# Reading the interface of a minibinder against a Paenibacillus HIT family protein

The starting design is a 90-residue helical minibinder that sits against a HIT family protein from Paenibacillus, mainly through its first and fourth helices. All structures and outcomes here are computational predictions, and none has been measured experimentally.

Target: MMPSNDCFVCRKHNGELQVNGGCIYEDEFVYVGHIGSNEPLIYWGYLIVDLKRHAAGYGDMNDDEARAIGSILNKLGRVLKNSENAEHVYSFVQGDAFPHFHIHLIPRYPDTPKEFWHPTNIRNYKEVHGTVNQVDEVCSRLRGDLQREIE

Starting binder: HLNISRAEAVRQLGDFISRKVDLKKKGKDGEDEYKKVAKEMRKFAKEALEQFKDSKDKDDKEFAKALKQIVKKAEKSDPDVLFNILQKFF

Computed backbone of the complex, before any changes:
Amino acid sequence: MMPSNDCFVCRKHNGELQVNGGCIYEDEFVYVGHIGSNEPLIYWGYLIVDLKRHAAGYGDMNDDEARAIGSILNKLGRVLKNSENAEHVYSFVQGDAFPHFHIHLIPRYPDTPKEFWHPTNIRNYKEVHGTVNQVDEVCSRLRGDLQREIE
Amino acid sequence: HLNISRAEAVRQLGDFISRKVDLKKKGKDGEDEYKKVAKEMRKFAKEALEQFKDSKDKDDKEFAKALKQIVKKAEKSDPDVLFNILQKFF
């Protein structure tokens, strides 16, 4: 079944729901945006990489989609390291609530205490959280840097 | 009272957000039902909070913090705000 109006990942791609920082990258297969937050501060550079088609997860992509996902993940990793000074990039797939494939992509910055070195714990390190305006600035830089990577 | 998984609670909150998006598109024609859905969402979030607030699970504790924000904002905030609160639990 094609995408439903009941899926907020689809609604995000349709522009019906706005995320902090807006769209960083979009093509036929992939949408990239920044994570939102329930707190006044948001983890810098915490990205969500979506498959645009409403498909549940690993095993449900076609080969073109899988290649597009792999390619953008590697480019985002390079941009985060080279332009935003990330020393490592974590990724994980969860998706327990909604069957729409997306990847959490989270940079680890220098001087992060080792107690936070874990894909799901890294986001609790509050020293690298910024305001919505700071997130807008990060997203603006990422858009430009990623465009240069795609060439 | 409630006895559901975190994933199921997130799914139901998402349904409320989707309904608010659709009703907001109707403008004044959807306003009364939008307010009703917002109150239902707040009620559900309060019930879910009672289930998750005392859990020893680290992820449930983080979800409970989000549920507190949903209780405060469900009737007063645009669906975008509610979506951004819940996004990390998808």
């Amino acid at each position: 079944m094609m995408p439903s109006n009941d899926c907020f990942v689809c609604r995000k791609h349709n522009g019906e729901l706005q995320v902090n920082g807006g769209c960083i990258y979009e093509d036929e297969f992939v949408y990239v945006g920044h994570i939102g937050s329930n707190e006044p501060l948001i983890y810098w550079g915490y990205l969500i990489v979506d498959l645009k088609r409403h498909a549940a997860g690993y095993g449900d992509m076609n080969d073109d989609e899988a290649r597009a996902i792999g390619s953008i993940l590697n480019k985002l990793g390079r941009v985060l390291k080279n332009s935003e000074n990330a020393e490592h990039v974590y990724s994980f797939v969860q998706g327990d609530a909604f069957p729409h494939f997306h990847i959490h992509l989270i940079p680890r910055y220098p001087d992060t205490p080792k107690e936070f070195w874990h894909p799901t714990n890294i986001r609790n390190y509050k020293e690298v959280h910024g305001t919505v305006n700071q997130v807008d600035e990060v997203c603006s830089r990422l858009r430009g840097d990623l465009q240069r990577e795609i060439e | 009272h409630l006895n559901i998984s975190r994933a199921e609670a997130v799914r139901q909150l998402g349904d409320f957000i989707s309904r608010k998006v659709d009703l907001k598109k109707k403008g004044k024609d959807g306003e009364d039902e939008y307010k009703k859905v917002a109150k239902e969402m707040r009620k559900f979030a309060k019930e879910a909070l009672e289930q998750f607030k005392d859990s020893k699970d680290k992820d449930d504790k983080e979800f409970a913090k989000a549920l507190k924000q949903i209780v405060k904002k469900a009737e007063k905030s645009d669906p975008d705000v509610l979506f951004n609160i819940l996004q990390k639990f998808f």

Binder helix 1 runs from the target's Asp96 and Ala97 to its Arg11, which forms a salt bridge with binder Asp22. Helix 3 touches target Asn38. Helix 4 lies along the target's 17–20 and 35–38 loops, and the tail after it reaches target Phe8 and Phe98. Each mutant is compared with the parent, meaning the best design so far.

## Helix 1 and the neighboring helices

The first mutant combines Ala7 to Ser, Ser18 to Tyr, Ala66 to Leu and Phe89 to Glu. Probably, these leave the binder holding the target less tightly. Tyr18 spreads over target Asp6, Cys7, Phe8, Arg11 and Phe98 but gives up serine's hydrogen bond to that arginine. Ser7 still touches target Asp96, Leu66 finds no lasting partner, and Glu89's backbone bonds to target Gln94. The extra packing brings no net benefit, though no single mutation can be blamed.

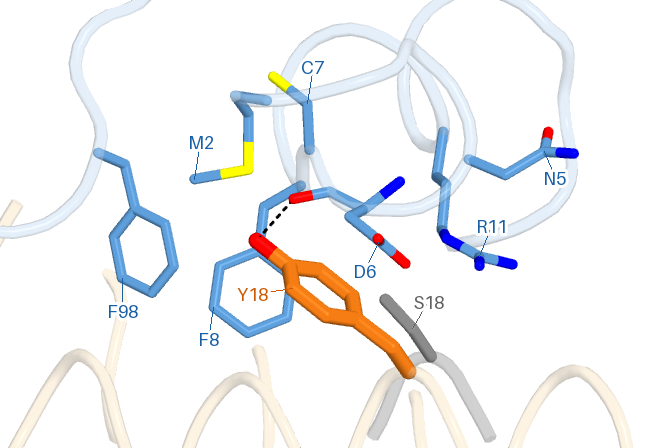
Binder Ser18 to Tyr near target Asp6, Phe8, Arg11 and Phe98, with the old side chain gray, the new one orange and target residues blue. The close-ups each come from a single predicted structure, whose polar contacts are dashed; the text counts only contacts that most of the models share.

With Val10 to Phe, Glu62 to Trp and Gln87 to Ile, the binder is predicted to grip the target far worse. In the parent, Val10 rests on target Ala97, Glu62 sits near the like charge of target Glu39, and Gln87 hydrogen-bonds to target Lys12. The mutant has no reliable modeled placement, so crowding by the new aromatic rings is only a guess.

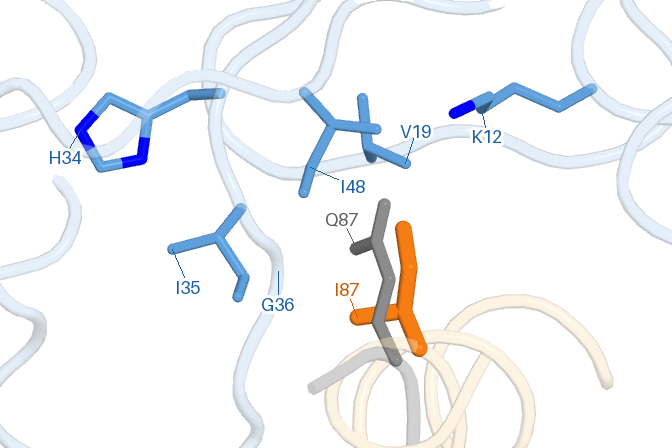
Binder Gln87 to Ile, with target Lys12, Val19 and Ile35.

On this prediction, Ala7 to Leu, Glu62 to Gln and Phe83 to Leu would make binding weaker. Leu7 adds contact with target Ala97, and Gln62 trades the like-charge pairing for a hydrogen bond to target Asn124. Leu83 keeps target Phe8 and Leu17 but no longer reaches Lys12 or Val19. Binder Asn84 and Gln87 also lose their bonds to target Gln18 and Lys12, respectively, so there are several possible causes.

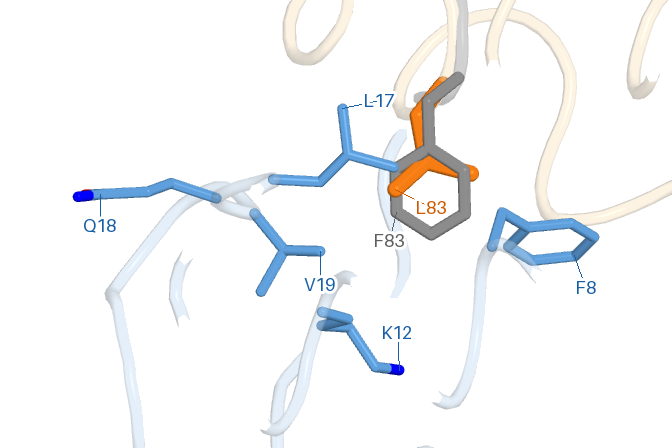
Binder Phe83 to Leu, with target Phe8, Lys12, Leu17 and Val19.

## The tail and the end of helix 4

For the mutant with Ala7 to Asn, Ile85 to Met and Lys88 to Met, the predicted strength of binding grows. Asn7 touches target Ala97 as well as Asp96, and Met85 stays against target Asn38. Where Lys88 lay on target Ile35, Met88 meets Tyr46 and Arg123. A flexible, uncharged side chain plausibly suits an aromatic ring and an arginine better than lysine does, but the credit belongs to the set. This becomes the parent.

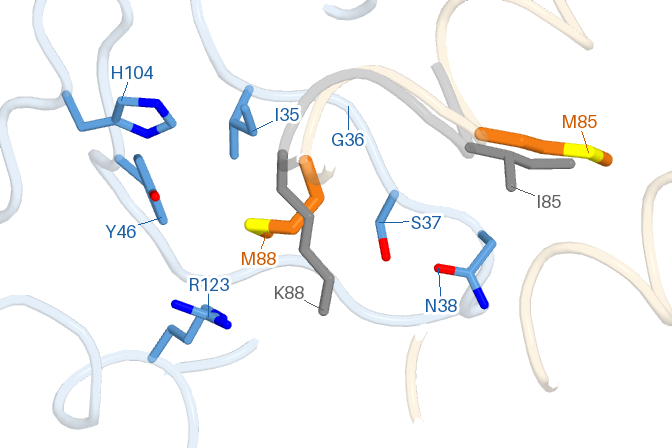
Binder Lys88 to Met and Ile85 to Met, with target Ile35, Asn38, Tyr46 and Arg123.

Phe90 to Ile, on its own, is predicted to leave the binder binding more tightly. Isoleucine keeps the contacts with target Phe8 and Phe98, although the backbone hydrogen bond to target Gly95 goes. Meanwhile binder Ile17 settles onto target Leu17, and binder Leu86 onto target Phe8. The smaller side chain may let the neighboring helices seat more closely. Ile90 is carried forward.

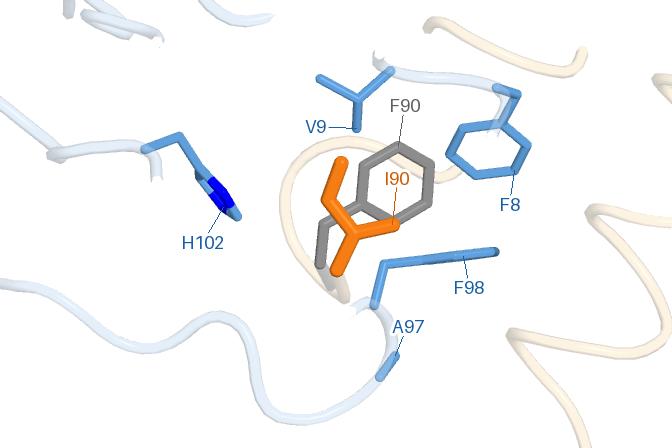
Binder Phe90 to Ile, with target Phe8, Phe98 and His102.

With Ala66 to Asn, Phe83 to Ala and Gln87 to Leu, the modeled grip is worse. Asn66 remains on target Asn38, while Ala83 loses target Lys12 and Val19. Leu87 lies against target Phe8 and Ile35, where glutamine only grazed the surface. Elsewhere, binder Asp15 comes close to the like charge of target Asp6, and binder Arg11 loses its bond to the target's Ala97 backbone.

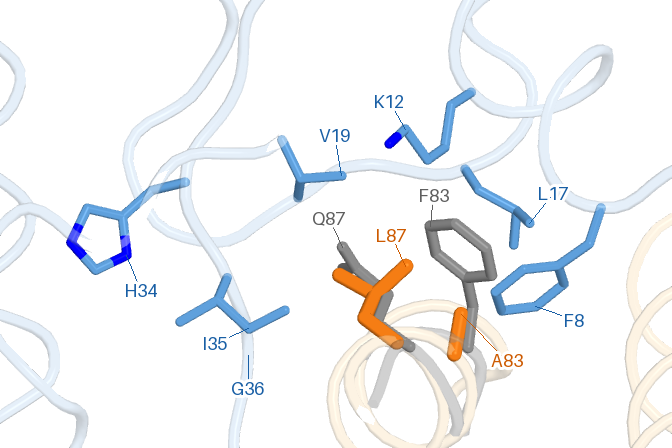
Binder Gln87 to Leu and Phe83 to Ala, with target Phe8, Lys12, Val19 and Ile35.

On this prediction, Ser18 to Asp, Asp22 to Trp, Gln69 to Asn and Ile90 to Tyr would make binding much weaker. Asp18 takes over the salt bridge to target Arg11, while Trp22 lies on the target's N-terminal residues. Asn69 bonds to the backbone of target Asn38, and Tyr90 adds target His102 to its contacts. Restoring a ring at 90 may undo the benefit of isoleucine, but the contacts do not explain so large a drop.

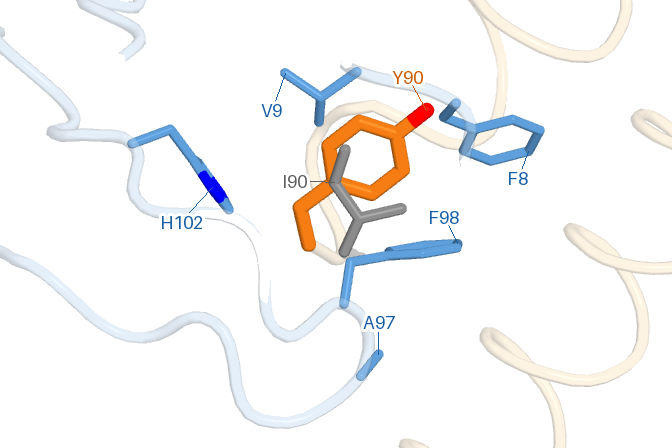
Binder Ile90 to Tyr, with target Phe8, Phe98 and His102.

## Contacts with the target's loops

For the Asn84 to Gln mutant, the computed strength of binding stays about the same. Asparagine bonds to the backbones of target Gln18 and Asn20. The longer glutamine lets go of Gln18 and bonds to both the backbone and side chain of Asn20, while the main-chain link to target Ser37 survives. This looks like an even trade, and the parent keeps Asn84.

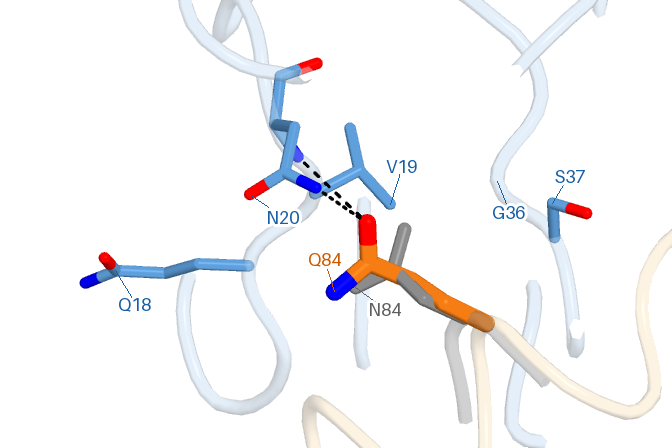
Binder Asn84 to Gln, with target Gln18, Asn20 and Ser37.

In the model, Asn7 to Arg leaves the binder binding less tightly. Arginine looks like a natural partner for target Asp96, but it bonds to that residue's backbone and forms no salt bridge. Binder Arg11 loses its bond to target Ala97, and binder Leu86 comes off target Phe8. A second long, positive side chain at this loop may disturb the one already there.

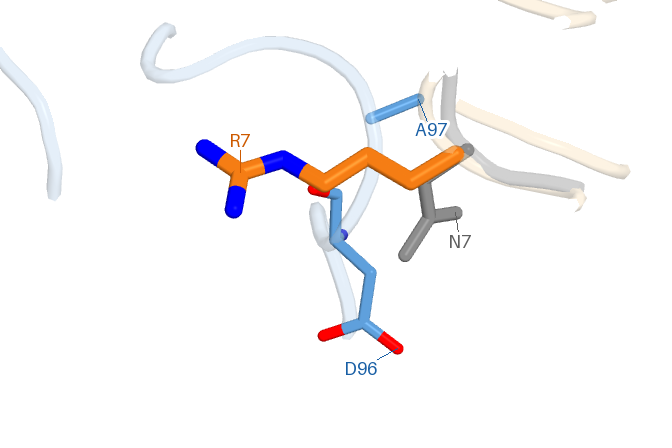
Binder Asn7 to Arg, with target Asp96 and Ala97.

With Phe83 to Ala alone, the binder is expected to grip about the same. Alanine still touches target Phe8 and Leu17, and losing Lys12 and Val19 costs little, perhaps offset by a new bond from binder Gln87 to the backbone of target Gly36. The earlier drop with Ala83 therefore seems to involve Asn66, Leu87 or the combination. The parent retains Phe83.

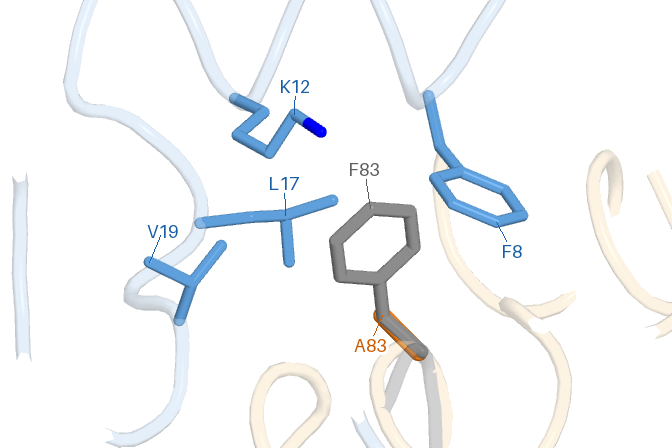
Binder Phe83 to Ala, with target Phe8, Lys12, Leu17 and Val19.

On this prediction, Lys65 to Arg, Ala66 to Ser and Gln87 to Leu would weaken binding. Arg65 only brushes target Asn38 and Glu39, as lysine did, and Ser66 stays on Asn38. Leu87 gains target Ile35, but binder Met88 slips off target Tyr46. Both Leu87 mutants also put a polar residue at 66, so those effects cannot be separated.

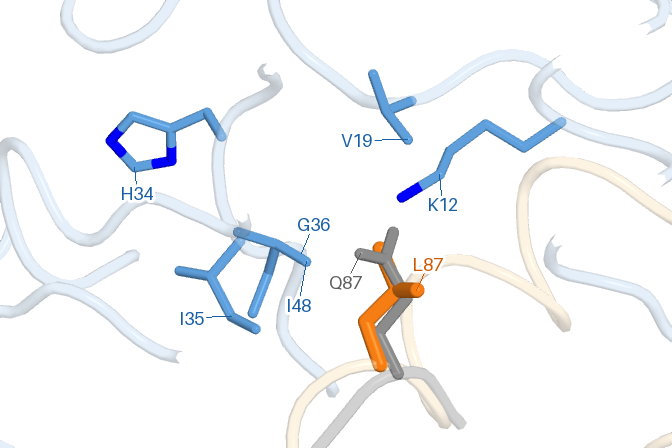
Binder Gln87 to Leu, with target Lys12, Val19 and Ile35.

For the mutant with Asp80 to Ser, Asn84 to Gln, Gln87 to Met and Ile90 to Leu, the predicted strength of binding grows. Ser80 keeps the bond to the target's Gln18 backbone while shedding a charge and the contact with target Leu17. Gln84 again engages target Asn20. Met87 rests on target Val19 and Ile35, a reasonable home for a flexible hydrophobic chain, and Leu90 keeps target Phe98 but leaves Phe8. Gln84 was neutral alone, which points to the other mutations or the combination. All four pass into the new parent.

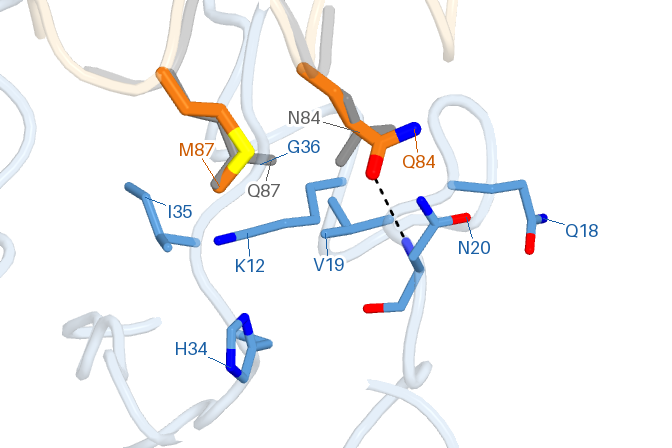
Binder Asn84 to Gln and Gln87 to Met, with target Val19, Asn20 and Ile35.

Probably, Glu62 to Asp, Gln69 to Asn, Gln84 to Asn and Met85 to Ile leave the binder holding on less tightly. Asp62 loses glutamate's faint touch on target Asn124, Asn69 hydrogen-bonds to target Asn38, and Ile85 lies on Asn38 as methionine did. Asn84 returns to the backbones of target Gln18 and Asn20 but loses Val19. These modest shifts offer no clear explanation.

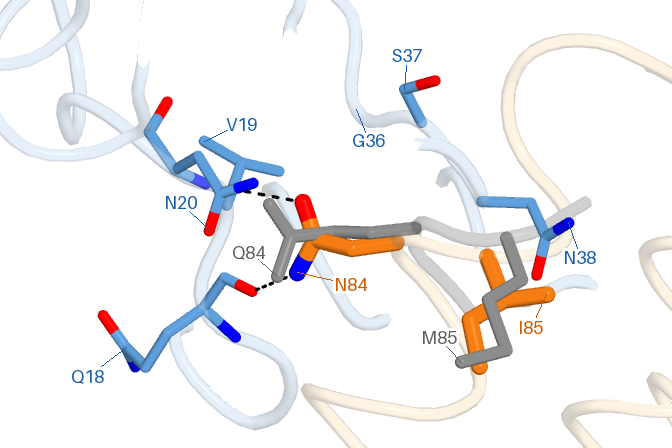
Binder Gln84 to Asn and Met85 to Ile, with target Gln18, Val19, Asn20 and Asn38.

## Where helices 1 and 4 meet the target

With Ser18 to Asn, the predicted grip is about the same. Asparagine preserves the hydrogen bond to target Arg11 and adds one to the backbone of target Asp6, while binder Ile17 loses touch with target Phe8. Either small polar residue seems adequate here, and Ser18 stays.

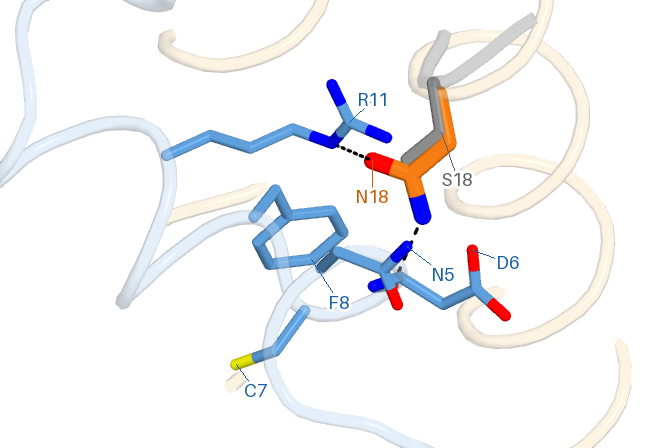
Binder Ser18 to Asn, with target Asp6, Phe8 and Arg11.

On this prediction, Arg11 to Val, Ser80 to Leu, Gln84 to Ser and Leu86 to Tyr would make binding far weaker. No trustworthy complex emerges, so only the parent's contacts can guide us. There, binder Arg11 bonds to the backbone of target Asp96 and Ala97, Ser80 to target Gln18 and Gln84 to target Asn20, while Leu86 rests on target Phe8. Disturbing these polar anchors together may be too much, and the bulkier Tyr86 could contribute.

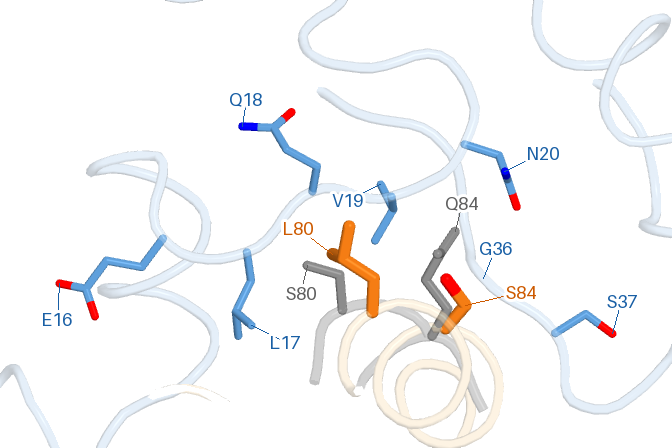
Binder Gln84 to Ser and Ser80 to Leu, with target Gln18, Val19 and Asn20.

For the mutant with Ser18 to Asn, Asp59 to Thr and Met87 to Gln, the modeled strength of binding holds roughly steady. Asn18 behaves as before, and position 59 has no stable target contact with either residue. Gln87 covers target Val19 and Ile35 as methionine did and adds a bond to the Gly36 backbone. Methionine thus looks replaceable at 87, though the parent is unchanged.

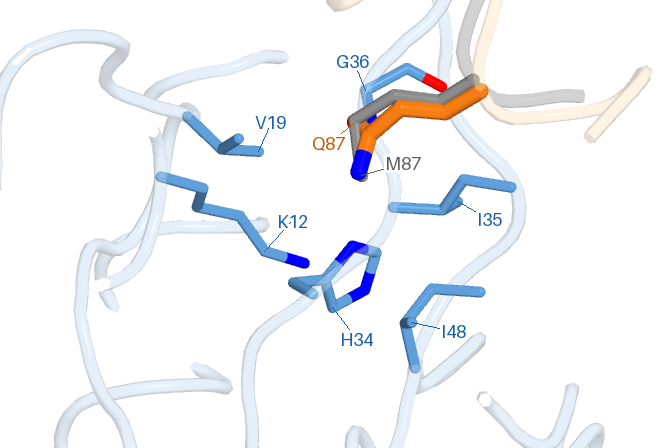
Binder Met87 to Gln, with target Val19, Ile35 and Gly36.

Asn7 to Ala, Arg11 to Lys, Gly14 to Ala and Ser80 to Asn are expected to leave the binder binding less tightly. Ala7 loses target Ala97, and Lys11 hardly reaches the loop whose backbone arginine bonded to, so charge alone may not be enough. Ala14 presses on target Phe8 and Phe98, which glycine only skimmed. Asn80 keeps the bond to target Gln18 and adds contact with Leu17, while binder Ile17 loses that same leucine.

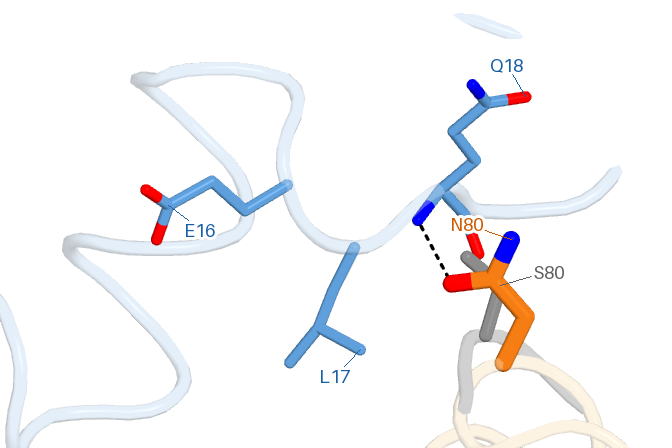
Binder Ser80 to Asn, with target Glu16, Leu17 and Gln18.

With Asn7 to Ala, Gly14 to Ala and Met85 to Ile, the binder is computed to grip worse. Ala7 and Ile85 keep the partners of the residues they replace. Ala14 again meets target Phe8 and Phe98, and binder Ile17 again leaves target Leu17, while binder Gln84 loses its bond to the side chain of target Asn20. The added methyl at 14 may prop helix 1 away, but both Ala14 mutants also carry Ala7.

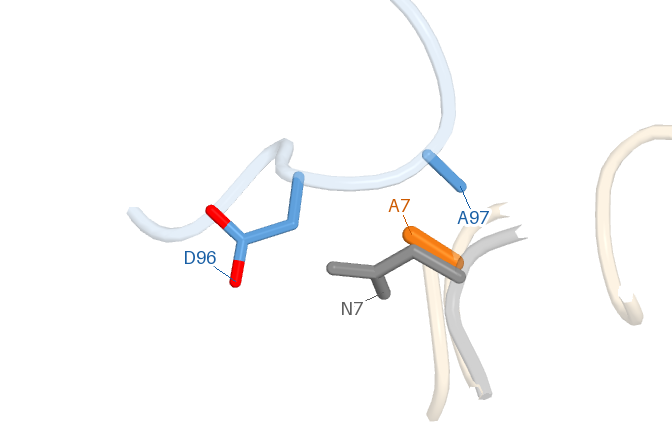
Binder Asn7 to Ala, with target Asp96 and Ala97.

## What this target wants from a binder

The best design carries Ala7 to Asn, Asp80 to Ser, Asn84 to Gln, Ile85 to Met, Gln87 to Met, Lys88 to Met and Phe90 to Leu. It is predicted to bind far better than the starting design, with a confidently modeled interface.

Final binder: HLNISRNEAVRQLGDFISRKVDLKKKGKDGEDEYKKVAKEMRKFAKEALEQFKDSKDKDDKEFAKALKQIVKKAEKSDPSVLFQMLMMFL

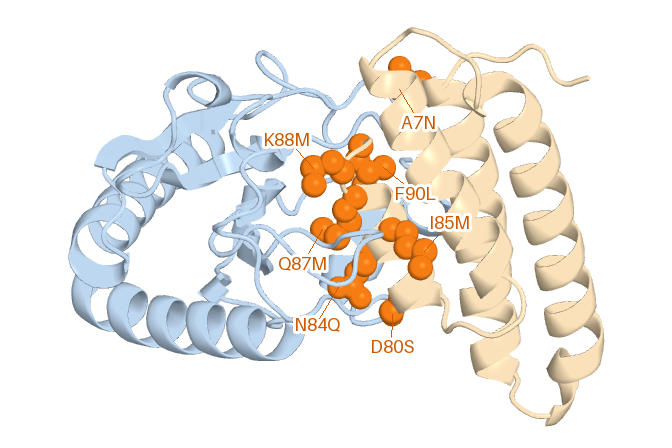
The final complex, with the target pale blue, the binder pale orange and side chains that differ from the start as orange spheres.

Around target Phe8, Leu17 and Phe98, the predictions favor aliphatic packing from binder Ile17, Leu86 and an isoleucine or leucine at 90, where isoleucine beats phenylalanine directly. Phe83 touches much of this region, yet alanine is tolerated. Methionines at 85 and 88 are favored beside target Asn38 and Tyr46, though only as part of a set, and position 87 accepts methionine or glutamine against target Val19 and Ile35.

The favored polar contacts largely involve the target's backbone: binder Arg11 at target Asp96 and Ala97, Ser80 at target Gln18, and an amide at 84 along target Asn20 and Ser37. The target's Arg11 is served by a small polar residue at binder 18 and by binder Asp22.

The clearest thing to avoid is arginine at 7. On evidence from combined mutations only, the predictions also argue against large aromatics at 10, 18, 22, 62 and 86, alanine at 14, leucine at 87, replacing Ala66, and stripping several polar anchors at once. Added contacts often come with losses elsewhere, so judge each mutation across the whole modeled interface.